# A minibinder against ribosome maturation factor RimM

Target, RimM from Buchnera aphidicola subsp. Acyrthosiphon pisum: MINISINKPIQPLLIGKVGKSYGILGWINIFSFTEEQEKIFNYLPWFFFKEKNWTRIQIKNWKKYKNNFIVHIKDISDRSVVSQFTNADIIISKHTLPALKKNDYYWNDIINYKVFNIDQHYLGTVINLIRTRNNDILIVKNKLKIHQKNILIPFIDNKIIKNVNTDKKFILVQWD

Starting binder, 65 residues: RVKEYLEMLKGMLDPESYEQFKEGFEEGEDPEDLLRFLRSVVRSEEYRRVVEQVFDALEEAVRRQ

Predicted structure:
């Protein structure tokens, strides 16, 4: 993959912080701000942001160390080079989150979101997201129609899930 | 919509159980027998309530065709 055009994230989201270098071979400490700390390695690509500069990061390897992690960045093996990243923010593009919707992270984010069809009809609120080996299942309940059965919507980006708006807390779907 | 509900079941069942369900479903087996089969192969508490809701939705979608 050739990626020479993107050097900063779209809709930046802070997920961690860079600590001090570890050893002399280019490892660095990192602190995860994600709810499940190890999941920070599922959100790729990382960008380091420090002093108004962005650096796109490709991870070569990582290990758990004490209560945190150490990371080795691809093609950087010199402590003096990696020390420049101390105290940098670890940031991703917000769209990376949909790629990880199969984790508990999305369940916690979208419960109680309002769900609308693309024709703007209100379908209800999200009461659950069920993980499967295929697409996840969005379960929607209209609290105003207590006798109506739950609506089961396959969570398929673009085809069925048209927009997830975290600011206004709604989901737009195409589901007749 | 039948396809979407079948895909939901496929994602909640092991492959052999799904194929057995699909064969019975396509051959028109009694819905009560199909539901009993689903209950017997779904062990996860999280899936048990959902699989019944998916099956009900599948049956309703078939009746609307």
């Amino acid at each position: 993959m050739i990626n020479i055009s993107i050097n900063k994230p779209i809709q930046p989201l802070l997920i961690g912080k860079v600590g001090k270098s570890y050893g002399i071979l280019g490892w660095i400490n990192i602190f995860s701000f994600t709810e499940e700390q190890e999941k920070i390695f599922n959100y790729l690509p990382w960008f380091f942001f420090k002093e108004k500069n962005w650096t796109r990061i490709q991870i070569k390897n990582w290990k758990k160390y004490k209560n945190n992690f150490i990371v080795h960045i691809k093609d950087i093996s010199d402590r003096s080079v990696v020390s420049q990243f101390t105290n940098a923010d670890i940031i991703i593009s917000k769209h990376t989150l949909p790629a990880l919707k199969k984790n508990d992270y999305y369940w916690n984010d979208i419960i109680n979101y309002k769900v609308f069809n693309i024709d703007q009809h209100y379908l209800g609120t999200v009461i659950n997201l069920i993980r499967t080996r295929n697409n996840d299942i969005l379960i929607v309940k209209n609290k105003l129609k207590i006798h109506q059965k739950n609506i089961l919507i396959p969570f398929i980006d673009n085809k069925i899930i048209k927009n997830v708006n975290t600011d206004k807390k709604f989901i737009l779907v195409q589901w007749d | 919509r039948v396809k979407e509900y079948l895909e939901m079941l496929k994602g909640m069942l092991d492959p052999e159980s799904y194929e057995q369900f699909k064969e019975g479903f396509e051959e028109g087996e009694d819905p009560e027998d199909l539901l009993r089969f689903l209950r017997s192969v779904v062990r996860s508490e999280e899936y048990r309530r959902v699989v019944e809701q998916v099956f009900d939705a599948l049956e309703e979608a078939v009746r609307r065709q």

The site on RimM centred on hydrophobic strand residues, including Ile130, Ile137, Ile139, Leu152, Ile153 and Pro154. Around them lay a polar loop from Arg131 to Asn135, the pair Lys149 and Asn150, and a patch formed by Ile156, Lys159, Ile160, Trp175 and Asp176. The starting binder met the target mainly through helices 1 and 4.

All structures and binding outcomes here were computed predictions, not measurements. Each candidate was made from, and compared with, the best design so far, called the parent.

## Methionine in place of Gln53

The predicted effect of methionine in place of Gln53 on binding was neutral. The glutamine, on binder helix 4, had hydrogen-bonded to target Asn150, whereas methionine only grazed target Ile139, Asn150 and Leu152. This suggested that the hydrogen bond contributed little. The parent was retained.

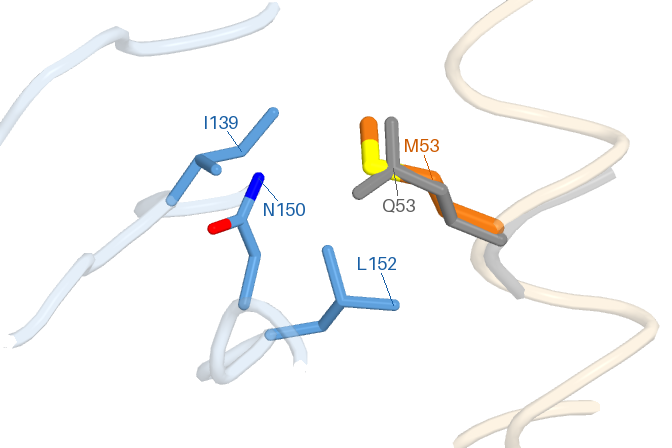
Methionine (orange) in place of binder Gln53 (gray), with target Ile139, Asn150 and Leu152 (blue). Throughout, dashed lines are the polar contacts of just the one model drawn; the description keeps to bonds found in a majority of the models.

## Alanine in place of Met8

In the modelling, alanine in place of Met8 appeared to compromise binding severely. From helix 1, methionine had rested against target Ile137, Leu152, Ile153 and Pro154; with alanine, the binder could not be placed reliably. A lone methyl group was probably too small to cover this hydrophobic surface. Met8 stayed.

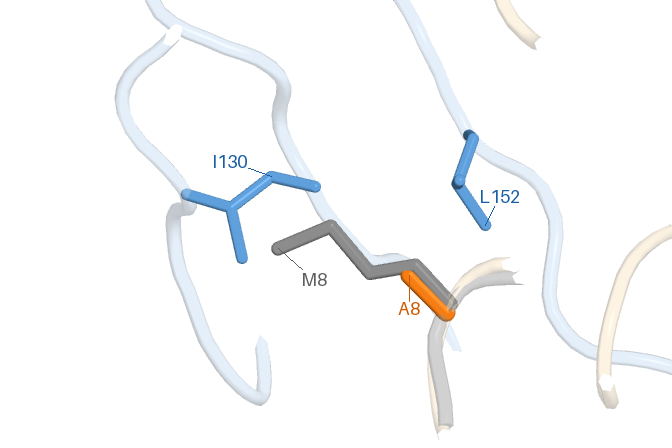
Alanine in place of binder Met8, with the parent overlaid on the new pose and target Ile130 and Leu152 shown.

## Glutamate in place of Leu13

Glutamate in place of Leu13 seemed to diminish predicted affinity sharply. Leu13, in the loop after helix 1, had hydrogen-bonded through its backbone to target Arg133, and the candidate had no dependable binding position. Glutamate has the same backbone, so that contact did not explain the loss. The leucine side chain may have helped hold the binder's own loop in shape. The edit was dropped.

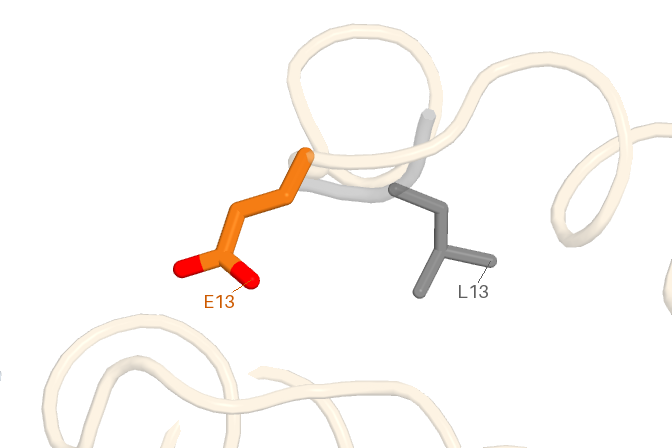
Glutamate in place of binder Leu13, with the parent overlaid on the new pose.

## Histidine in place of Glu7

The computed effect of histidine in place of Glu7 on binding was strongly negative. The glutamate, on helix 1, had hydrogen-bonded to target Asn134 through both backbone and side chain. With histidine, the arrangement of the complex became uncertain, perhaps because a largely neutral ring could not stand in for a carboxylate beside the polar loop. The parent stood.

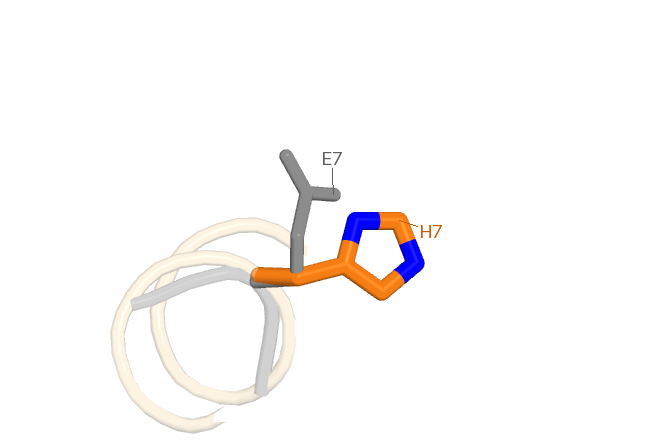
Histidine in place of binder Glu7, with the parent overlaid on the new pose.

## Tyrosine in place of Glu4

According to the prediction, tyrosine in place of Glu4 appeared to boost binding. The helix 1 glutamate had lain against target Pro154 and Trp175. Tyrosine kept those contacts, reached target Ile156 and Ile160, and hydrogen-bonded to target Lys159. An aromatic ring with a polar tip plausibly suited this mostly hydrophobic patch, even though binder Lys3 now sat near the like charge of target Lys159. This candidate became the parent.

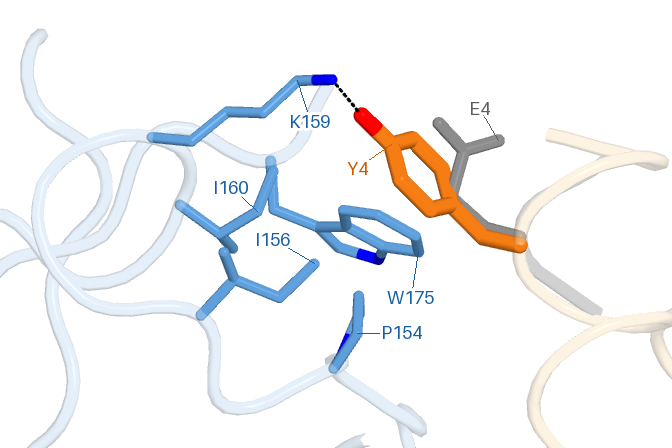
Tyrosine in place of binder Glu4, with target Pro154, Ile156, Lys159, Ile160 and Trp175.

## Methionine in place of Arg1

Methionine in place of Arg1 seemed to leave predicted affinity intact. Both versions of the binder's first residue leaned on target Trp175, and methionine also touched target Asp176. Either long side chain could apparently cover the tryptophan. Contacts also shifted elsewhere, without net benefit, and Arg1 was kept.

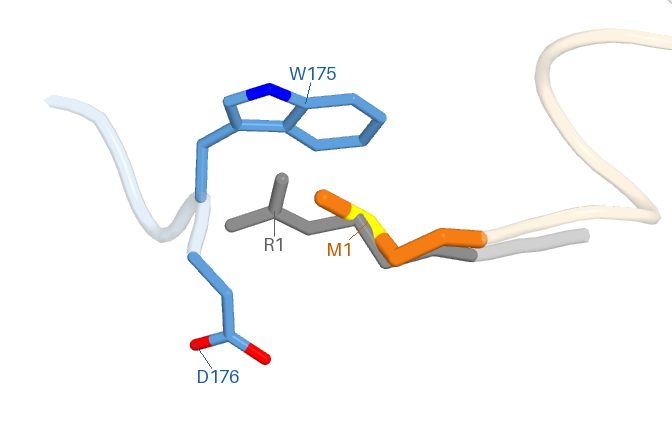
Methionine in place of binder Arg1, with target Trp175 and Asp176.

## Aspartate in place of Glu7

The modelled effect of aspartate in place of Glu7 on binding was slightly positive. Aspartate preserved the hydrogen bonds to target Asn134, nestled against that residue and added a hydrogen bond to target Asn135. Together with the histidine result, this suggested that the loop favored a carboxylate here, with the shorter one fitting a little better. Asp7 was carried forward.

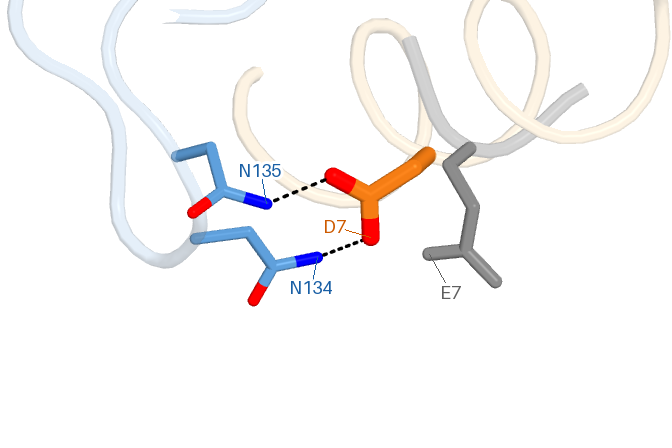
Aspartate in place of binder Glu7, with target Asn134 and Asn135.

## Valine in place of Arg49

As computed, valine in place of Arg49 appeared to be neutral for binding. Neither residue made a lasting target contact from this helix 4 position, which probably accounted for the indifference. Elsewhere, binder Arg1 gained a salt bridge to target Asp176, while binder Tyr4 lost contact with target Ile160. The parent was unchanged.

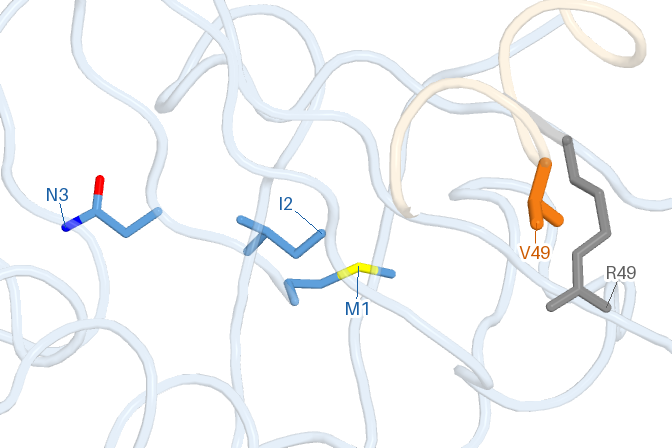
Valine in place of binder Arg49, with target Met1, Ile2 and Asn3.

## Glutamate in place of Pro15

Glutamate in place of Pro15 seemed to leave modelled affinity about the same. The proline, on helix 2, had rested on target Arg133. Glutamate offered an opposite charge but only brushed the arginine, forming no salt bridge, and binder Tyr4 lost contact with target Ile156. The edit was not adopted.

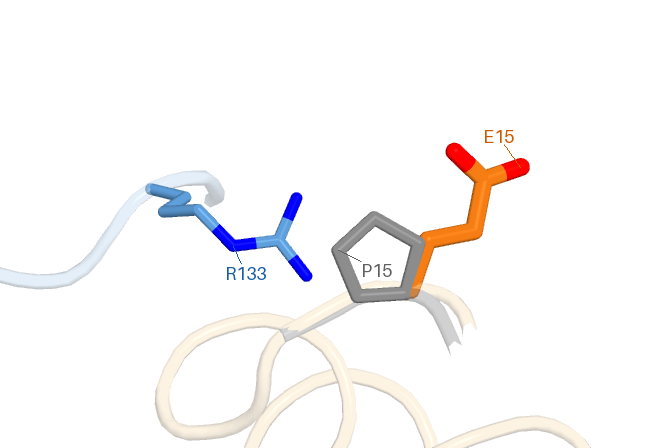
Glutamate in place of binder Pro15, with target Arg133 and the parent overlaid on the new pose.

## Glutamate in place of Lys10 and Asp30, aspartate in place of Pro15, arginine in place of Ser40

The predicted effect on binding of glutamate in place of both Lys10 and Asp30, aspartate in place of Pro15 and arginine in place of Ser40 was positive. On helix 1, Glu10 kept the lysine's backbone hydrogen bond to target Arg133 and added a hydrogen bond to target Asn134. Binder Asp15 replaced the proline's packing with a salt bridge to target Arg133, and binder Arg1 gained one with target Asp176.

Binder positions 30, in a loop, and 40, on helix 3, had no persistent target contact before or after. The acidic groups beside the polar loop were thus the likeliest explanation, although no single edit could be credited. This candidate became the parent, with all four edits.

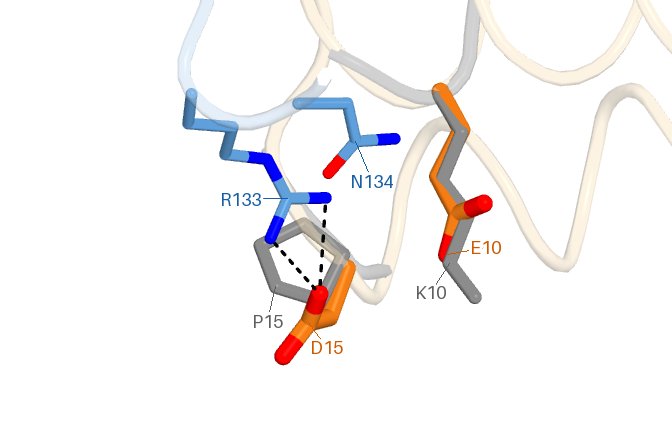
Glutamate in place of binder Lys10 and aspartate in place of Pro15, with target Arg133 and Asn134 and the parent overlaid on the new pose.

## Glutamate in place of Asp14, isoleucine in place of Val54, histidine in place of Ala57, aspartate in place of Glu60

In the modelling, glutamate in place of Asp14, isoleucine in place of Val54, histidine in place of Ala57 and aspartate in place of Glu60 together appeared to compromise binding slightly. Binder loop residue 14 still only skimmed target Arg133. On helix 4, residue 54 stayed against target Leu152, which His57 now contacted more fully while hydrogen-bonding to the backbone of target Asn150. Binder Asp60 and Asp56 gained salt bridges to target Lys149.

On helix 1, Met12 gained contact with target Thr132, but Tyr4, Tyr5 and Met8 lost their contacts with target Ile156, Trp175 and Ile153, respectively. That lost packing may have outweighed the gains. The set was discarded.

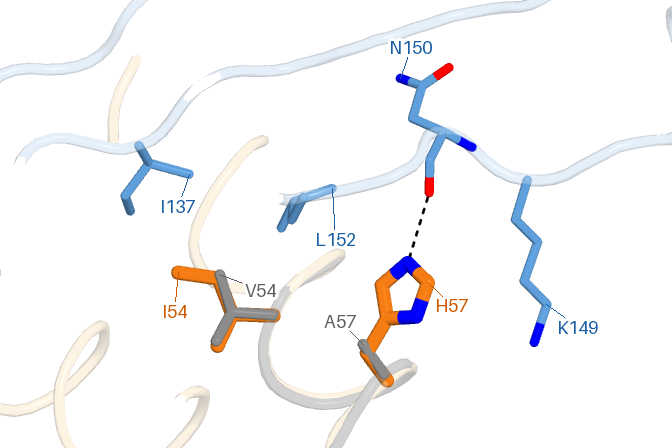
Isoleucine in place of binder Val54 and histidine in place of Ala57, with target Ile137, Lys149, Asn150 and Leu152.

## Tryptophan in place of Asp56

Tryptophan in place of Asp56 seemed to leave computed affinity intact. The helix 4 aspartate had made only glancing contact with target Lys149, and tryptophan found no consistent partner. There was apparently little to lose here and nothing for a large ring to cover. Asp56 remained.

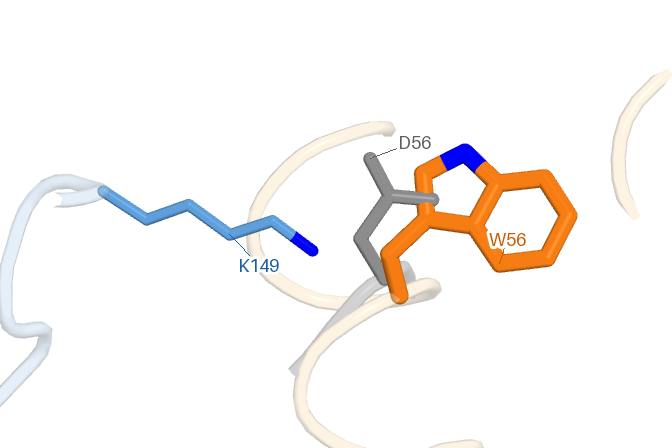
Tryptophan in place of binder Asp56, with target Lys149.

## Histidine in place of Ala57

The predicted effect on binding of histidine in place of Ala57, now tried alone, was neutral. Alanine had scarcely reached target Leu152; histidine lay against target Lys149 and Leu152 and hydrogen-bonded to the backbone of target Asn150. Binder Asp56 also paired with that lysine. These gains may have been offset, since binder Tyr4 left target Ile156 and binder Arg1 traded its salt bridge with target Asp176 for a hydrogen bond. The parent stood.

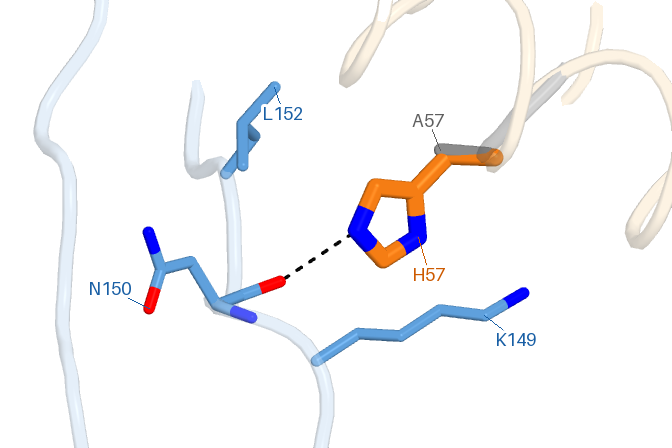
Histidine in place of binder Ala57, with target Lys149, Asn150 and Leu152.

## Aspartate in place of Glu60

As modelled, aspartate in place of Glu60 appeared to be neutral for binding on its own. Unlike the glutamate, it formed a salt bridge from helix 4 to target Lys149, but exposed charge pairs often gain little over contact with water. Binder Tyr4 again lost target Ile156, and binder Arg43 met target Trp27 and the like-charged Lys63. Glu60 was kept.

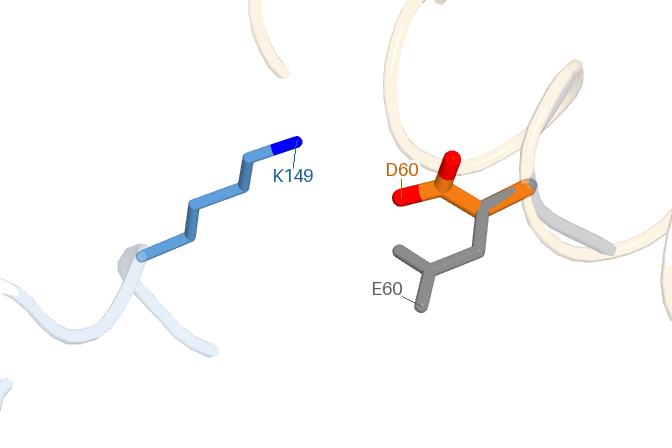
Aspartate in place of binder Glu60, with target Lys149 and the parent overlaid on the new pose.

## Glutamate in place of Gln53

Glutamate in place of Gln53 seemed to leave predicted affinity unchanged. Both similarly shaped side chains hydrogen-bonded to target Asn150. Binder Asp56 gained a salt bridge to target Lys149, while binder Arg1 lost its bridge to target Asp176. As with methionine, the position looked tolerant, and the parent was retained.

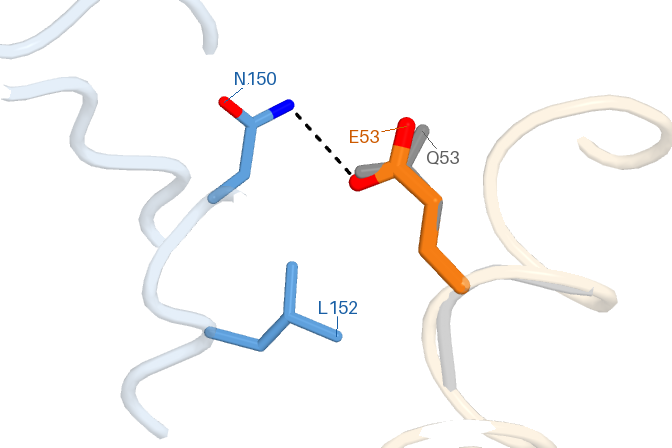
Glutamate in place of binder Gln53, with target Asn150 and Leu152.

## The final design and what RimM wanted from a binder

Best design overall: RVKYYLDMLEGMLDDESYEQFKEGFEEGEEPEDLLRFLRRVVRSEEYRRVVEQVFDALEEAVRRQ

It carried Tyr4, Asp7, Glu10, Asp15, Glu30 and Arg40, and was predicted to bind far better than the starting binder, with a confidently modelled interface.

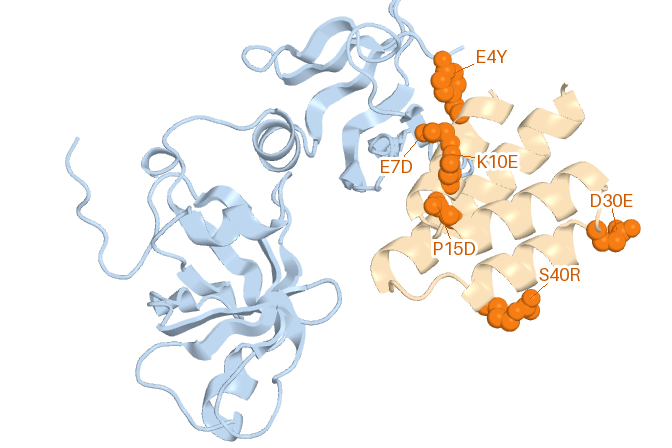
The final complex, with the target in pale blue, the binder in pale orange and side chains that differ from the start as orange spheres.

The predictions favored substantial hydrophobic side chains on binder helix 1: methionine at position 8 over the target's strands, and tyrosine at position 4 against the patch around target Trp175. Binder Tyr47, Val50 and Val54 covered more of the strands from helix 4, though their individual importance was untested. Facing the target's Arg133 to Asn135 loop, the predictions favored acidic residues, namely aspartate at position 7 and, as part of a combined edit, Glu10 and Asp15.

The edits to avoid were shrinking Met8 to alanine, replacing Leu13 with glutamate and putting histidine at position 7. Binder positions 1, 49, 53 and 56 tolerated the substitutions tried. Reaching for target Lys149 from positions 57 or 60 brought no predicted gain, and each time coincided with reduced packing by binder Tyr4.